# Shaping a helical minibinder against a DUF4398 protein

## The starting design

The starting design was a 68-residue minibinder with three helices, set against a DUF4398 domain-containing protein from a Myxococcales bacterium.

Target sequence: MPRSCIALFVIAAVFGCKSQPSTPCEAVAQRALELFPPDGESAPEVRTTVTTACESEGWSPDARRCLADAADEDAYIECARNERLRRGDDLGGPDCEAVVAATERHGQLADAAARASSLRFCRVQSRAFKECVFAIPDDASEADFAQRYAQCRADESKRRRER

Starting binder: SFGPYFYFVIDIIYDYKDLGLDLDGLDELIEREIERLRRRGVSEETVEQARAILQSVLDQVREERRRQ

Predicted complex (target, then binder):
């Protein structure tokens, strides 16, 4: 056996870790697109934001594996929720059924699939977001609700980034 | 109603700003969402409301980037 082959074996044995290589952020983004397919018109932007956030925010190796291996939408959401909780985010506040009911009463949910998506989304949102939605007046018009709800989303996105 | 993709577009715009990504091309993202709303049969009044909100978000994000 050549000595160069022996050196490669020694190096591999020294670095032979029991753990697998870290799940790449691209795999996290690919799973998101498989489970939450935008129509094809926003897929590049979703891939870019998920990959970039995963890398720049240093999502934990466990979270990346959990997200990339998620079998369905609910599993993916639980992975994301658990990572936010690990980071110390406050995901308490009003019950998501109540938050989604407010959204539904203001005509924001076209069908049962939209309602289910809204429930899943709510599970990863902070107390501040849920309280923001609840602060929208009950007598708000459909358009006024939508504008105020959009602001709640913007504030939550900023809050998620600012940890 | 605007639907869940409308709010994804808002999230994407803020994410692009916060992640330091190039904001060029986000006008096209807005127009793609507007076209999606039209294909779903959303009224022109609602389409214009959606456009106003999305454009306001993008204008705000561009202004914030300029100040940094």
């Amino acid at each position: 056996m050549p000595r160069s082959c022996i050196a490669l074996f020694v190096i591999a044995a020294v670095f032979g870790c029991k753990s697998q290589p870290s799940t790449p952020c691209e795999a996290v983004a690919q799973r998101a697109l498989e489970l939450f397919p935008p129509d094809g018109e926003s897929a590049p932007e979703v891939r870019t934001t998920v990959t970039t956030a995963c890398e720049s925010e240093g999502w934990s190796p466990d979270a990346r594996r959990c997200l990339a291996d998620a079998a369905d939408e609910d599993a993916y959401i639980e992975c994301a929720r658990n990572e936010r909780l690990r980071r110390g985010d406050d995901l308490g506040g009003p019950d998501c059924e109540a938050v989604v009911a407010a959204t539904e009463r203001h005509g924001q949910l076209a069908d049962a699939a939209a309602r289910a998506s809204s429930l899943r989304f709510c599970r990863v949102q902070s107390r501040a977001f849920k309280e923001c939605v609840f602060a929208i007046p009950d007598d708000a018009s459909e358009a006024d609700f939508a504008q105020r709800y959009a602001q709640c989303r913007a504030d939550e996105s900023k809050r998620r980034r600012e940890r | 109603s605007f639907g869940p993709y409308f709010y994804f577009v808002i999230d994407i715009i803020y994410d692009y700003k916060d992640l330091g990504l190039d904001l060029d091309g986000l006008d096209e993202l807005i127009e793609r969402e507007i076209e999606r709303l039209r294909r779903r049969g959303v009224s022109e009044e609602t389409v214009e409301q959606a456009r106003a909100i999305l454009q306001s978000v993008l204008d705000q994000v561009r202004e914030e980037r300029r100040r940094q």

All structures and effects here were computed, with a model's judgment of the interface settling each outcome in place of an experiment.

The binder's first helix lay across two helical stretches of the target. One presented Glu45, Thr48, Thr49, Thr52 and Ala53, while the other ran from Glu142 to Arg161 and ended in a cluster of basic side chains. The binder's second helix directed arginines toward target Asp39, Glu41 and Glu45, and its third touched target Gln147.

Each trial made one replacement in the incumbent, the best design up to that point, and was judged against it.

## The far end of helix 1 and its loop

The first trial, Leu21Asn, was predicted to impair binding. The binder's leucine had rested against target Thr48 from the loop after helix 1. Asparagine only grazed target Thr48 and Thr52, and binder Leu19 lost touch with target Thr49. Threonine offers a methyl group as well as a hydroxyl, and a polar amide probably covered that methyl less well.

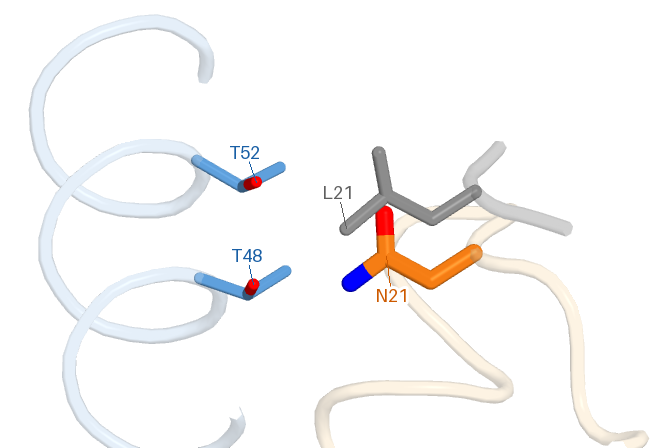
Leu21Asn beside target Thr48 and Thr52, with the old side chain in gray, the new one in orange and target residues in blue. In every panel, a dashed line is a polar contact in that particular model; the text counts only contacts that most of the models share.

With Asp18Trp, computed binding went up. The aspartate had touched only target Arg161, whereas tryptophan lay against target Ser157, Lys158 and Arg161. Giving up an acid beside basic residues may seem odd, but this one had formed no salt bridge. Lysine and arginine have long hydrocarbon stems, which plausibly made a good bed for a broad ring. Trp18 entered the incumbent.

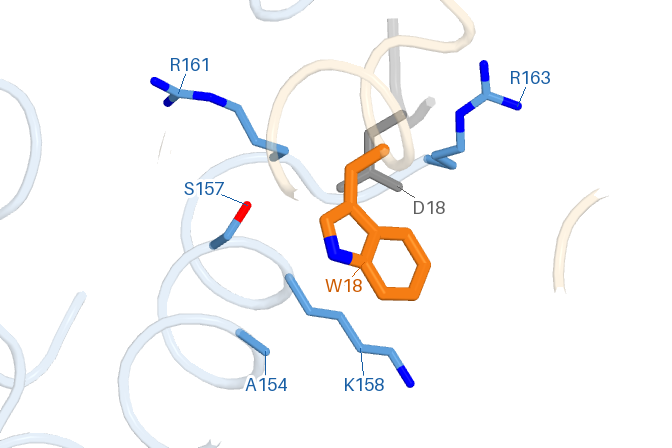
Asp18Trp with target Ala154, Ser157, Lys158, Arg161 and Arg163.

Asp15His was expected to hurt. Unlike the aspartate just replaced, binder Asp15 made salt bridges, to target Arg160 and Arg161, along with a hydrogen bond to target Ser157. Histidine kept only the contact with target Thr49, and binder Trp18 came away from target Ser157. A bulkier, mostly neutral ring was apparently a poor substitute for the carboxylate.

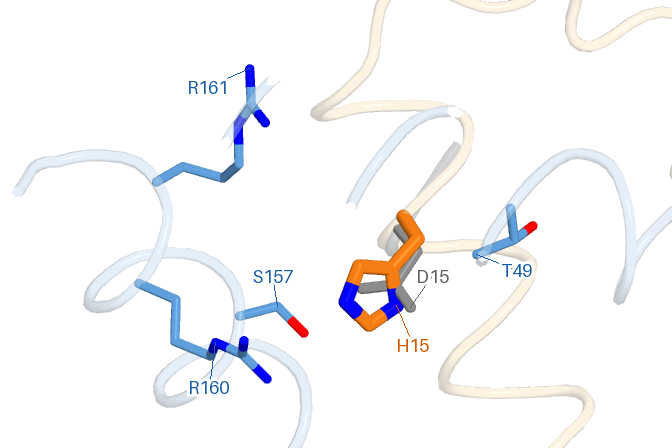
Asp15His among target Thr49, Ser157, Arg160 and Arg161.

Next came Leu21Gln, which was expected to reduce affinity. Glutamine found no stable partner where leucine had met target Thr48, and the pose shifted. Binder Ile10 gained contacts with target Arg153 and Ala154, but binder Tyr7 lost its hydrogen bond to target Gln108. The hydrophobic loop residue may have helped to seat the whole helix.

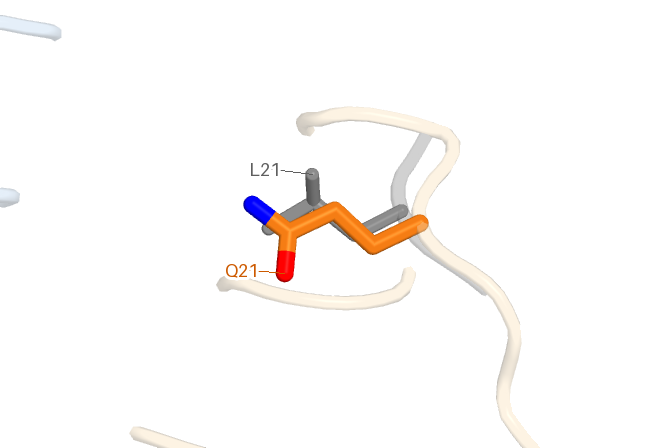
Leu21Gln, with the old binder laid onto the new pose and no target residue near enough to draw.

Computed binding went down sharply with Asp15Gln. The amide formed hydrogen bonds to target Ser157 and Arg161, but being uncharged it could not reproduce either salt bridge. Hydrogen bonding alone seemed insufficient here, although the contacts did not explain why glutamine fared worse than histidine.

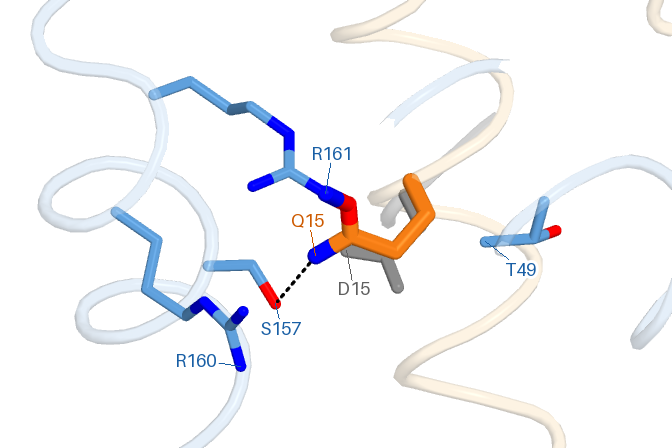
Asp15Gln with target Thr49, Ser157, Arg160 and Arg161.

Asp15Glu, too, was predicted to impair binding, though less severely. Glutamate retained both salt bridges, the hydrogen bond to target Ser157 and the contact with target Thr49. Only the aspartate's packing against target Arg161 was missing. Charge was therefore unlikely to be the whole story, and the extra methylene may have made the fit more awkward.

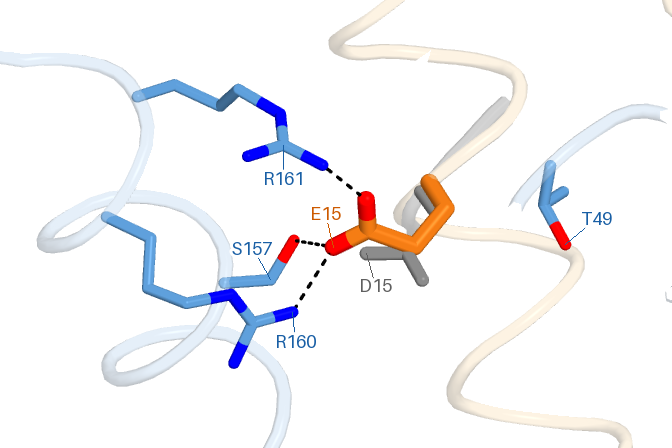
Asp15Glu with target Thr49, Ser157, Arg160 and Arg161.

## Beside target Ala146 and Ala150

Phe2Leu left computed binding about where it was. The phenylalanine, near the binder's amino terminus, had leaned on target Ala146, which leucine hardly reached. That contact seemed to contribute little in this pose, and the incumbent kept Phe2.

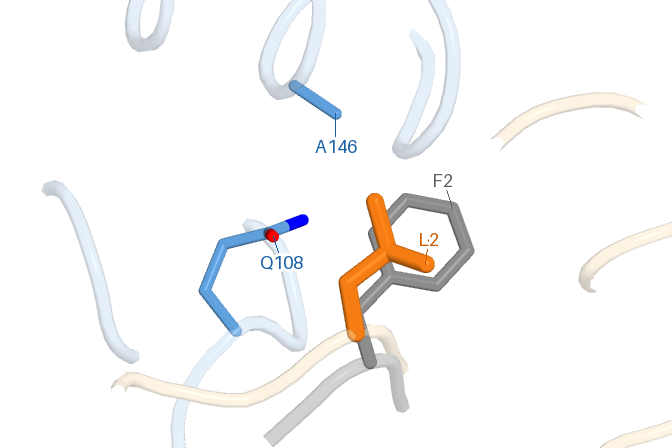
Phe2Leu near target Gln108 and Ala146.

Nor was Ile10Leu expected to make much difference. Both isomers covered target Ala150, whose small methyl group presumably accommodated either shape. Elsewhere, binder Arg32 lost its hydrogen bond to the backbone of target Glu41, at no evident cost. Ile10 stayed.

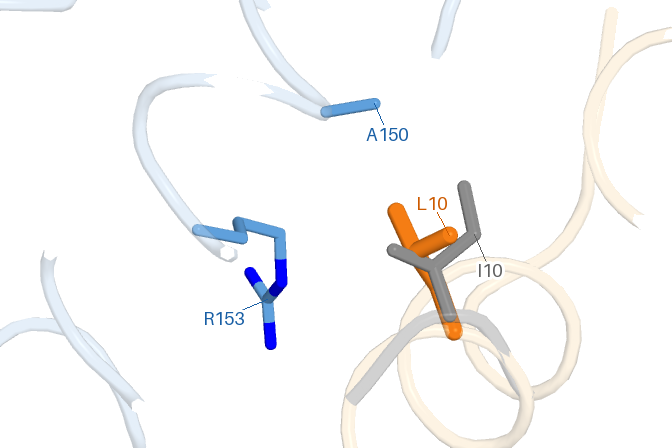
Ile10Leu next to target Ala150 and Arg153.

## Across the threonines and arginines

Tyr16Ser was expected to reduce affinity. The binder's tyrosine had spanned target Glu45 and Thr49, while serine only brushed Thr49. New contacts elsewhere, including a salt bridge from binder Arg39 to target Asp39, did not compensate. Since serine also has a hydroxyl, the likely loss was the reach and surface of the ring.

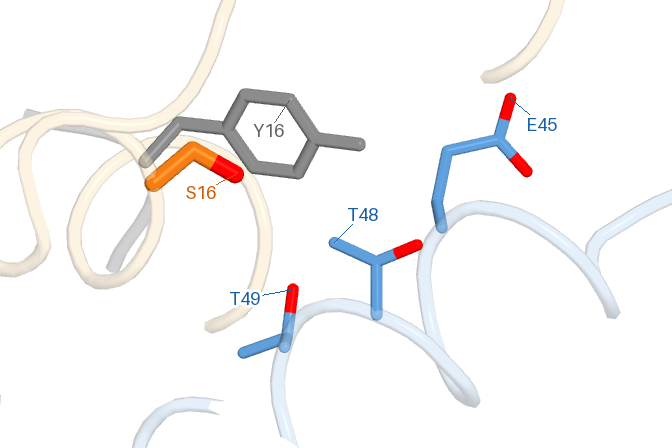
Tyr16Ser facing target Glu45, Thr48 and Thr49.

Lys17Phe was predicted to improve binding. Neither side chain made a lasting contact with the target, so direct contacts could not explain the result. The neighboring binder Tyr16 did gain a contact with target Thr48. Phenylalanine may have influenced how this part of the helix settled, or removing a positive charge may have suited the basic region of the target. The incumbent now carried Phe17 and Trp18.

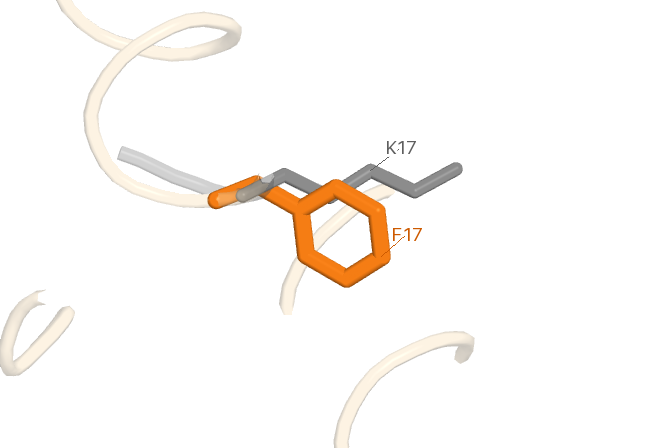
Lys17Phe, with no target residue close enough to be drawn.

Under Tyr16Ile, computed binding went down. Tyrosine by now touched target Glu45, Thr48 and Thr49, and isoleucine held on to Thr49 alone. Taken with the serine result, this suggested that hydrophobicity was not enough and that the position needed a side chain long and broad enough to cover the patch.

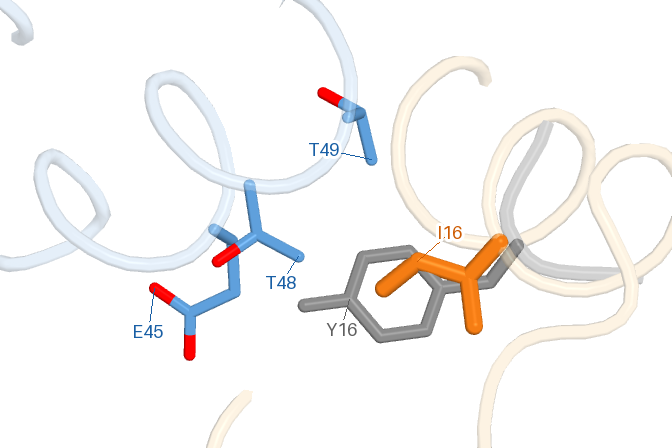
Tyr16Ile facing target Glu45, Thr48 and Thr49.

Leu21Ser was expected to hurt badly. Serine gave up the contact with target Thr48 and made no dependable one of its own. Binder Tyr16 lost target Glu45, and binder Asp15 lost its hydrogen bond to target Ser157, which bonded to binder Asp11 instead. Like asparagine and glutamine, serine probably lacked the nonpolar bulk to hold this edge in place.

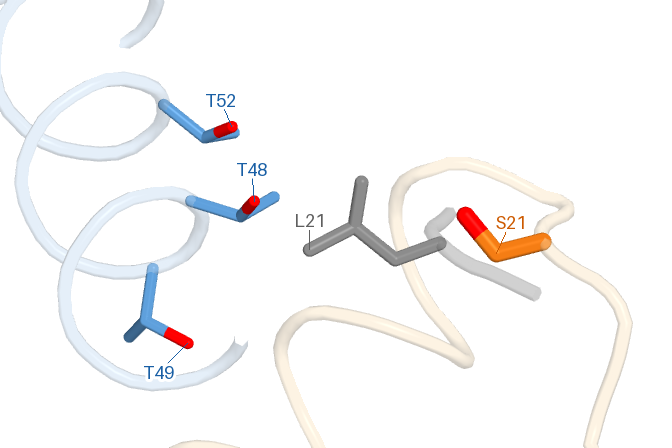
Leu21Ser near target Thr48, Thr49 and Thr52.

For Asp15Pro, the prediction was severely impaired binding. Proline touched target Thr49 but lost the hydrogen bond to target Ser157 and both salt bridges. The pose moved, with binder Trp18 leaving target Lys158 and meeting target Glu57. Proline has no backbone amide hydrogen, so it may also have disturbed the helix.

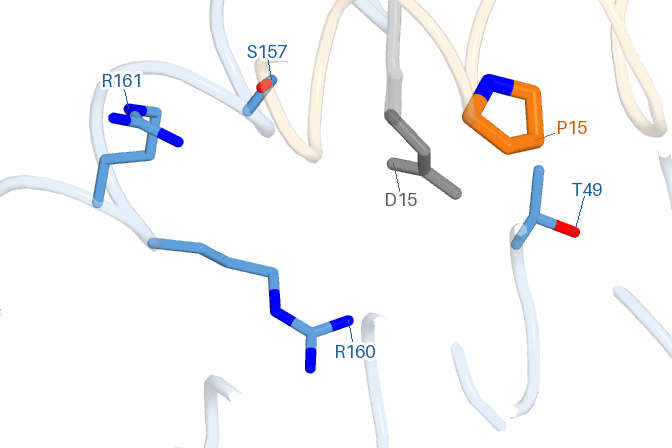
Asp15Pro among target Thr49, Ser157, Arg160 and Arg161.

Leu19Glu was expected to reduce affinity greatly. The binder's leucine had nestled among target Thr49, Thr52, Ala53 and Arg161. Glutamate kept only Thr52 and added a hydrogen bond to target Ser56. Binder Asp15 also lost its salt bridge to target Arg161, and binder Leu21 left target Thr48. One new polar bond seemed poor payment for putting a charge on a methyl-rich surface.

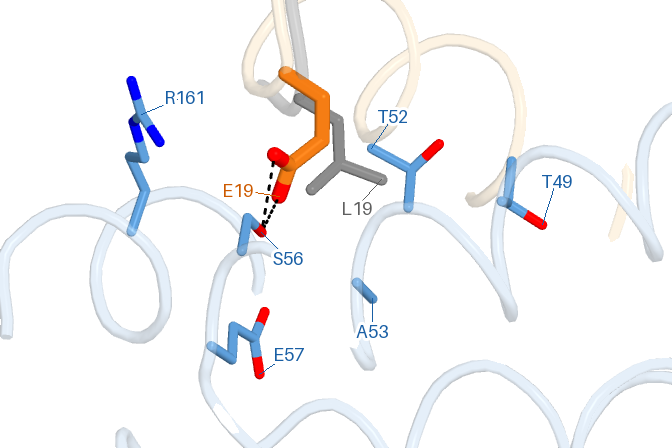
Leu19Glu with target Thr49, Thr52, Ala53, Ser56, Glu57 and Arg161.

Leu19Gly likewise sent computed binding steeply down. With no side chain, the position scarcely reached target Thr52 and Arg161, and it left target Thr49 and Ala53 altogether. Glycine also tends to weaken helices. Because a charged residue and a minimal one both did so poorly, lost hydrophobic packing was the simplest shared explanation.

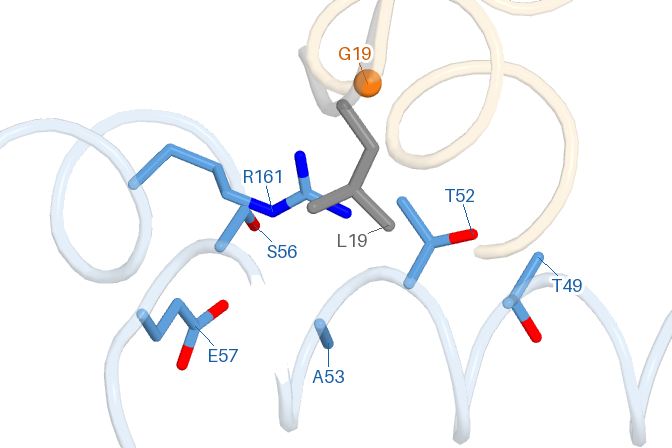
Leu19Gly with target Thr49, Thr52, Ala53, Ser56, Glu57 and Arg161.

## Around target Glu45

Ile12Leu was expected to enhance affinity. Both side chains lay against target Glu45, but the pose shifted. Binder Ser1 gained a hydrogen bond to the backbone of target Gly107, and binder Phe2 met target Glu142 through packing and a backbone hydrogen bond. In exchange, binder Tyr5 left target Pro38, binder Tyr7 left target Arg153, and binder Asp15 lost its bond to target Ser157. Leucine branches farther from the backbone and suits helices better, which may have allowed the new seating. Leu12 joined the incumbent.

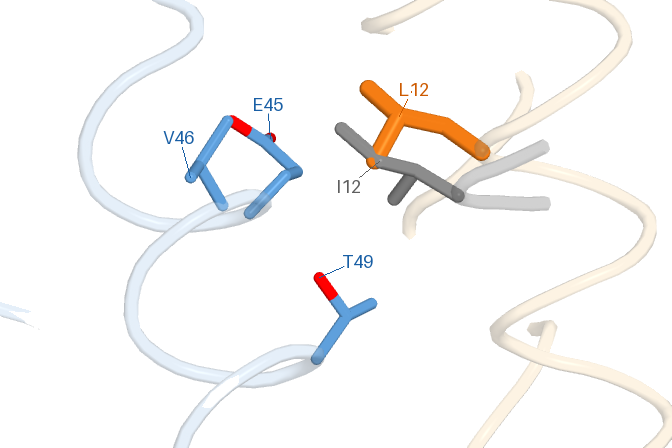
Ile12Leu beside target Glu45, Val46 and Thr49.

Leu12Val was predicted to impair binding. Valine still touched target Glu45, but much of the preceding exchange was reversed. The older contacts of binder Tyr5, Tyr7 and Asp15 returned, while binder Phe2 lost target Glu142 and Ala143. Valine and isoleucine both branch at the beta carbon, which supported the inference that shape mattered at this position.

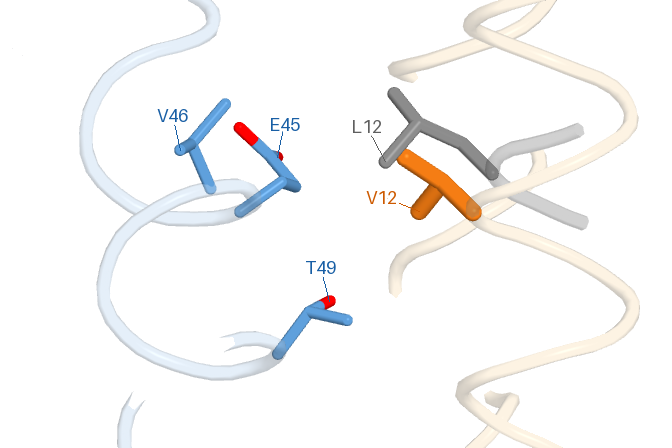
Leu12Val beside target Glu45, Val46 and Thr49.

Arg32Lys, in the binder's second helix, was expected neither to help nor to hurt appreciably. Lysine still lay against target Glu41, but it lacked the arginine's hydrogen bond to that residue's backbone and its salt bridge to target Glu45. Those links may have been too exposed to water to count for much. The incumbent retained Arg32.

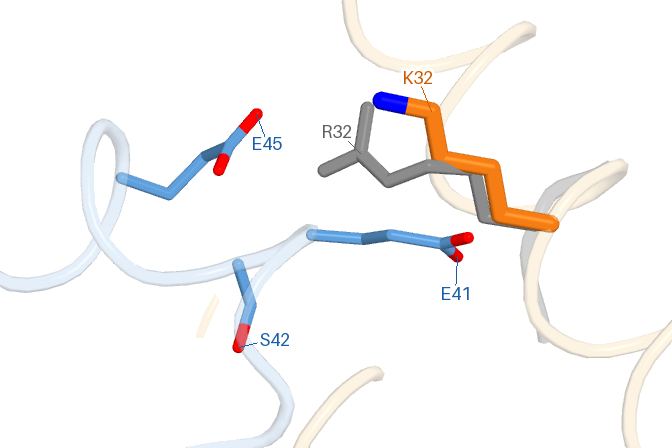
Arg32Lys with target Glu41, Ser42 and Glu45.

## The whole interface

The best design overall combined Ile12Leu, Lys17Phe and Asp18Trp. Its predicted binding was far better than that of the start, and its interface was modelled with confidence.

Final binder: SFGPYFYFVIDLIYDYFWLGLDLDGLDELIEREIERLRRRGVSEETVEQARAILQSVLDQVREERRRQ

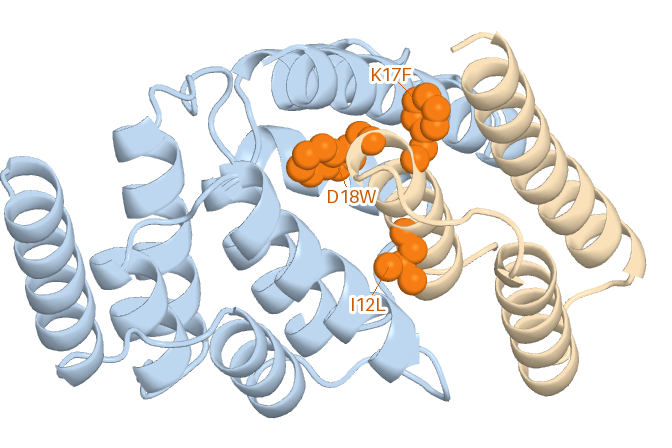
The final complex, with the target in pale blue, the binder in pale orange and the side chains that differ from the start as orange spheres.

The predictions favored a binder whose first helix and following loop covered the target's threonine-rich surface with sizeable, largely nonpolar side chains. That meant Leu19 over target Thr49, Thr52 and Ala53, Leu21 beside target Thr48, and Tyr16 across target Glu45 and Thr49. At position 12 they preferred leucine to either beta-branched alternative.

Toward the target's basic cluster, they favored tryptophan at binder position 18, which ended up against target Glu57, Ser157, Arg160 and Arg161. They also favored phenylalanine at 17, although only its backbone bonded to target Arg161. Aspartate outperformed every replacement tried at 15, but in the final pose it only touched target Thr49, so its earlier salt bridges should not be taken as fixed requirements. Binder positions 2, 10 and 32 each tolerated a conservative replacement.

The changes to avoid, by these predictions, were small or polar residues at 21, glutamate or glycine at 19, smaller side chains in place of the ring at 16, and any of the tested departures from aspartate at 15, above all glutamine and proline.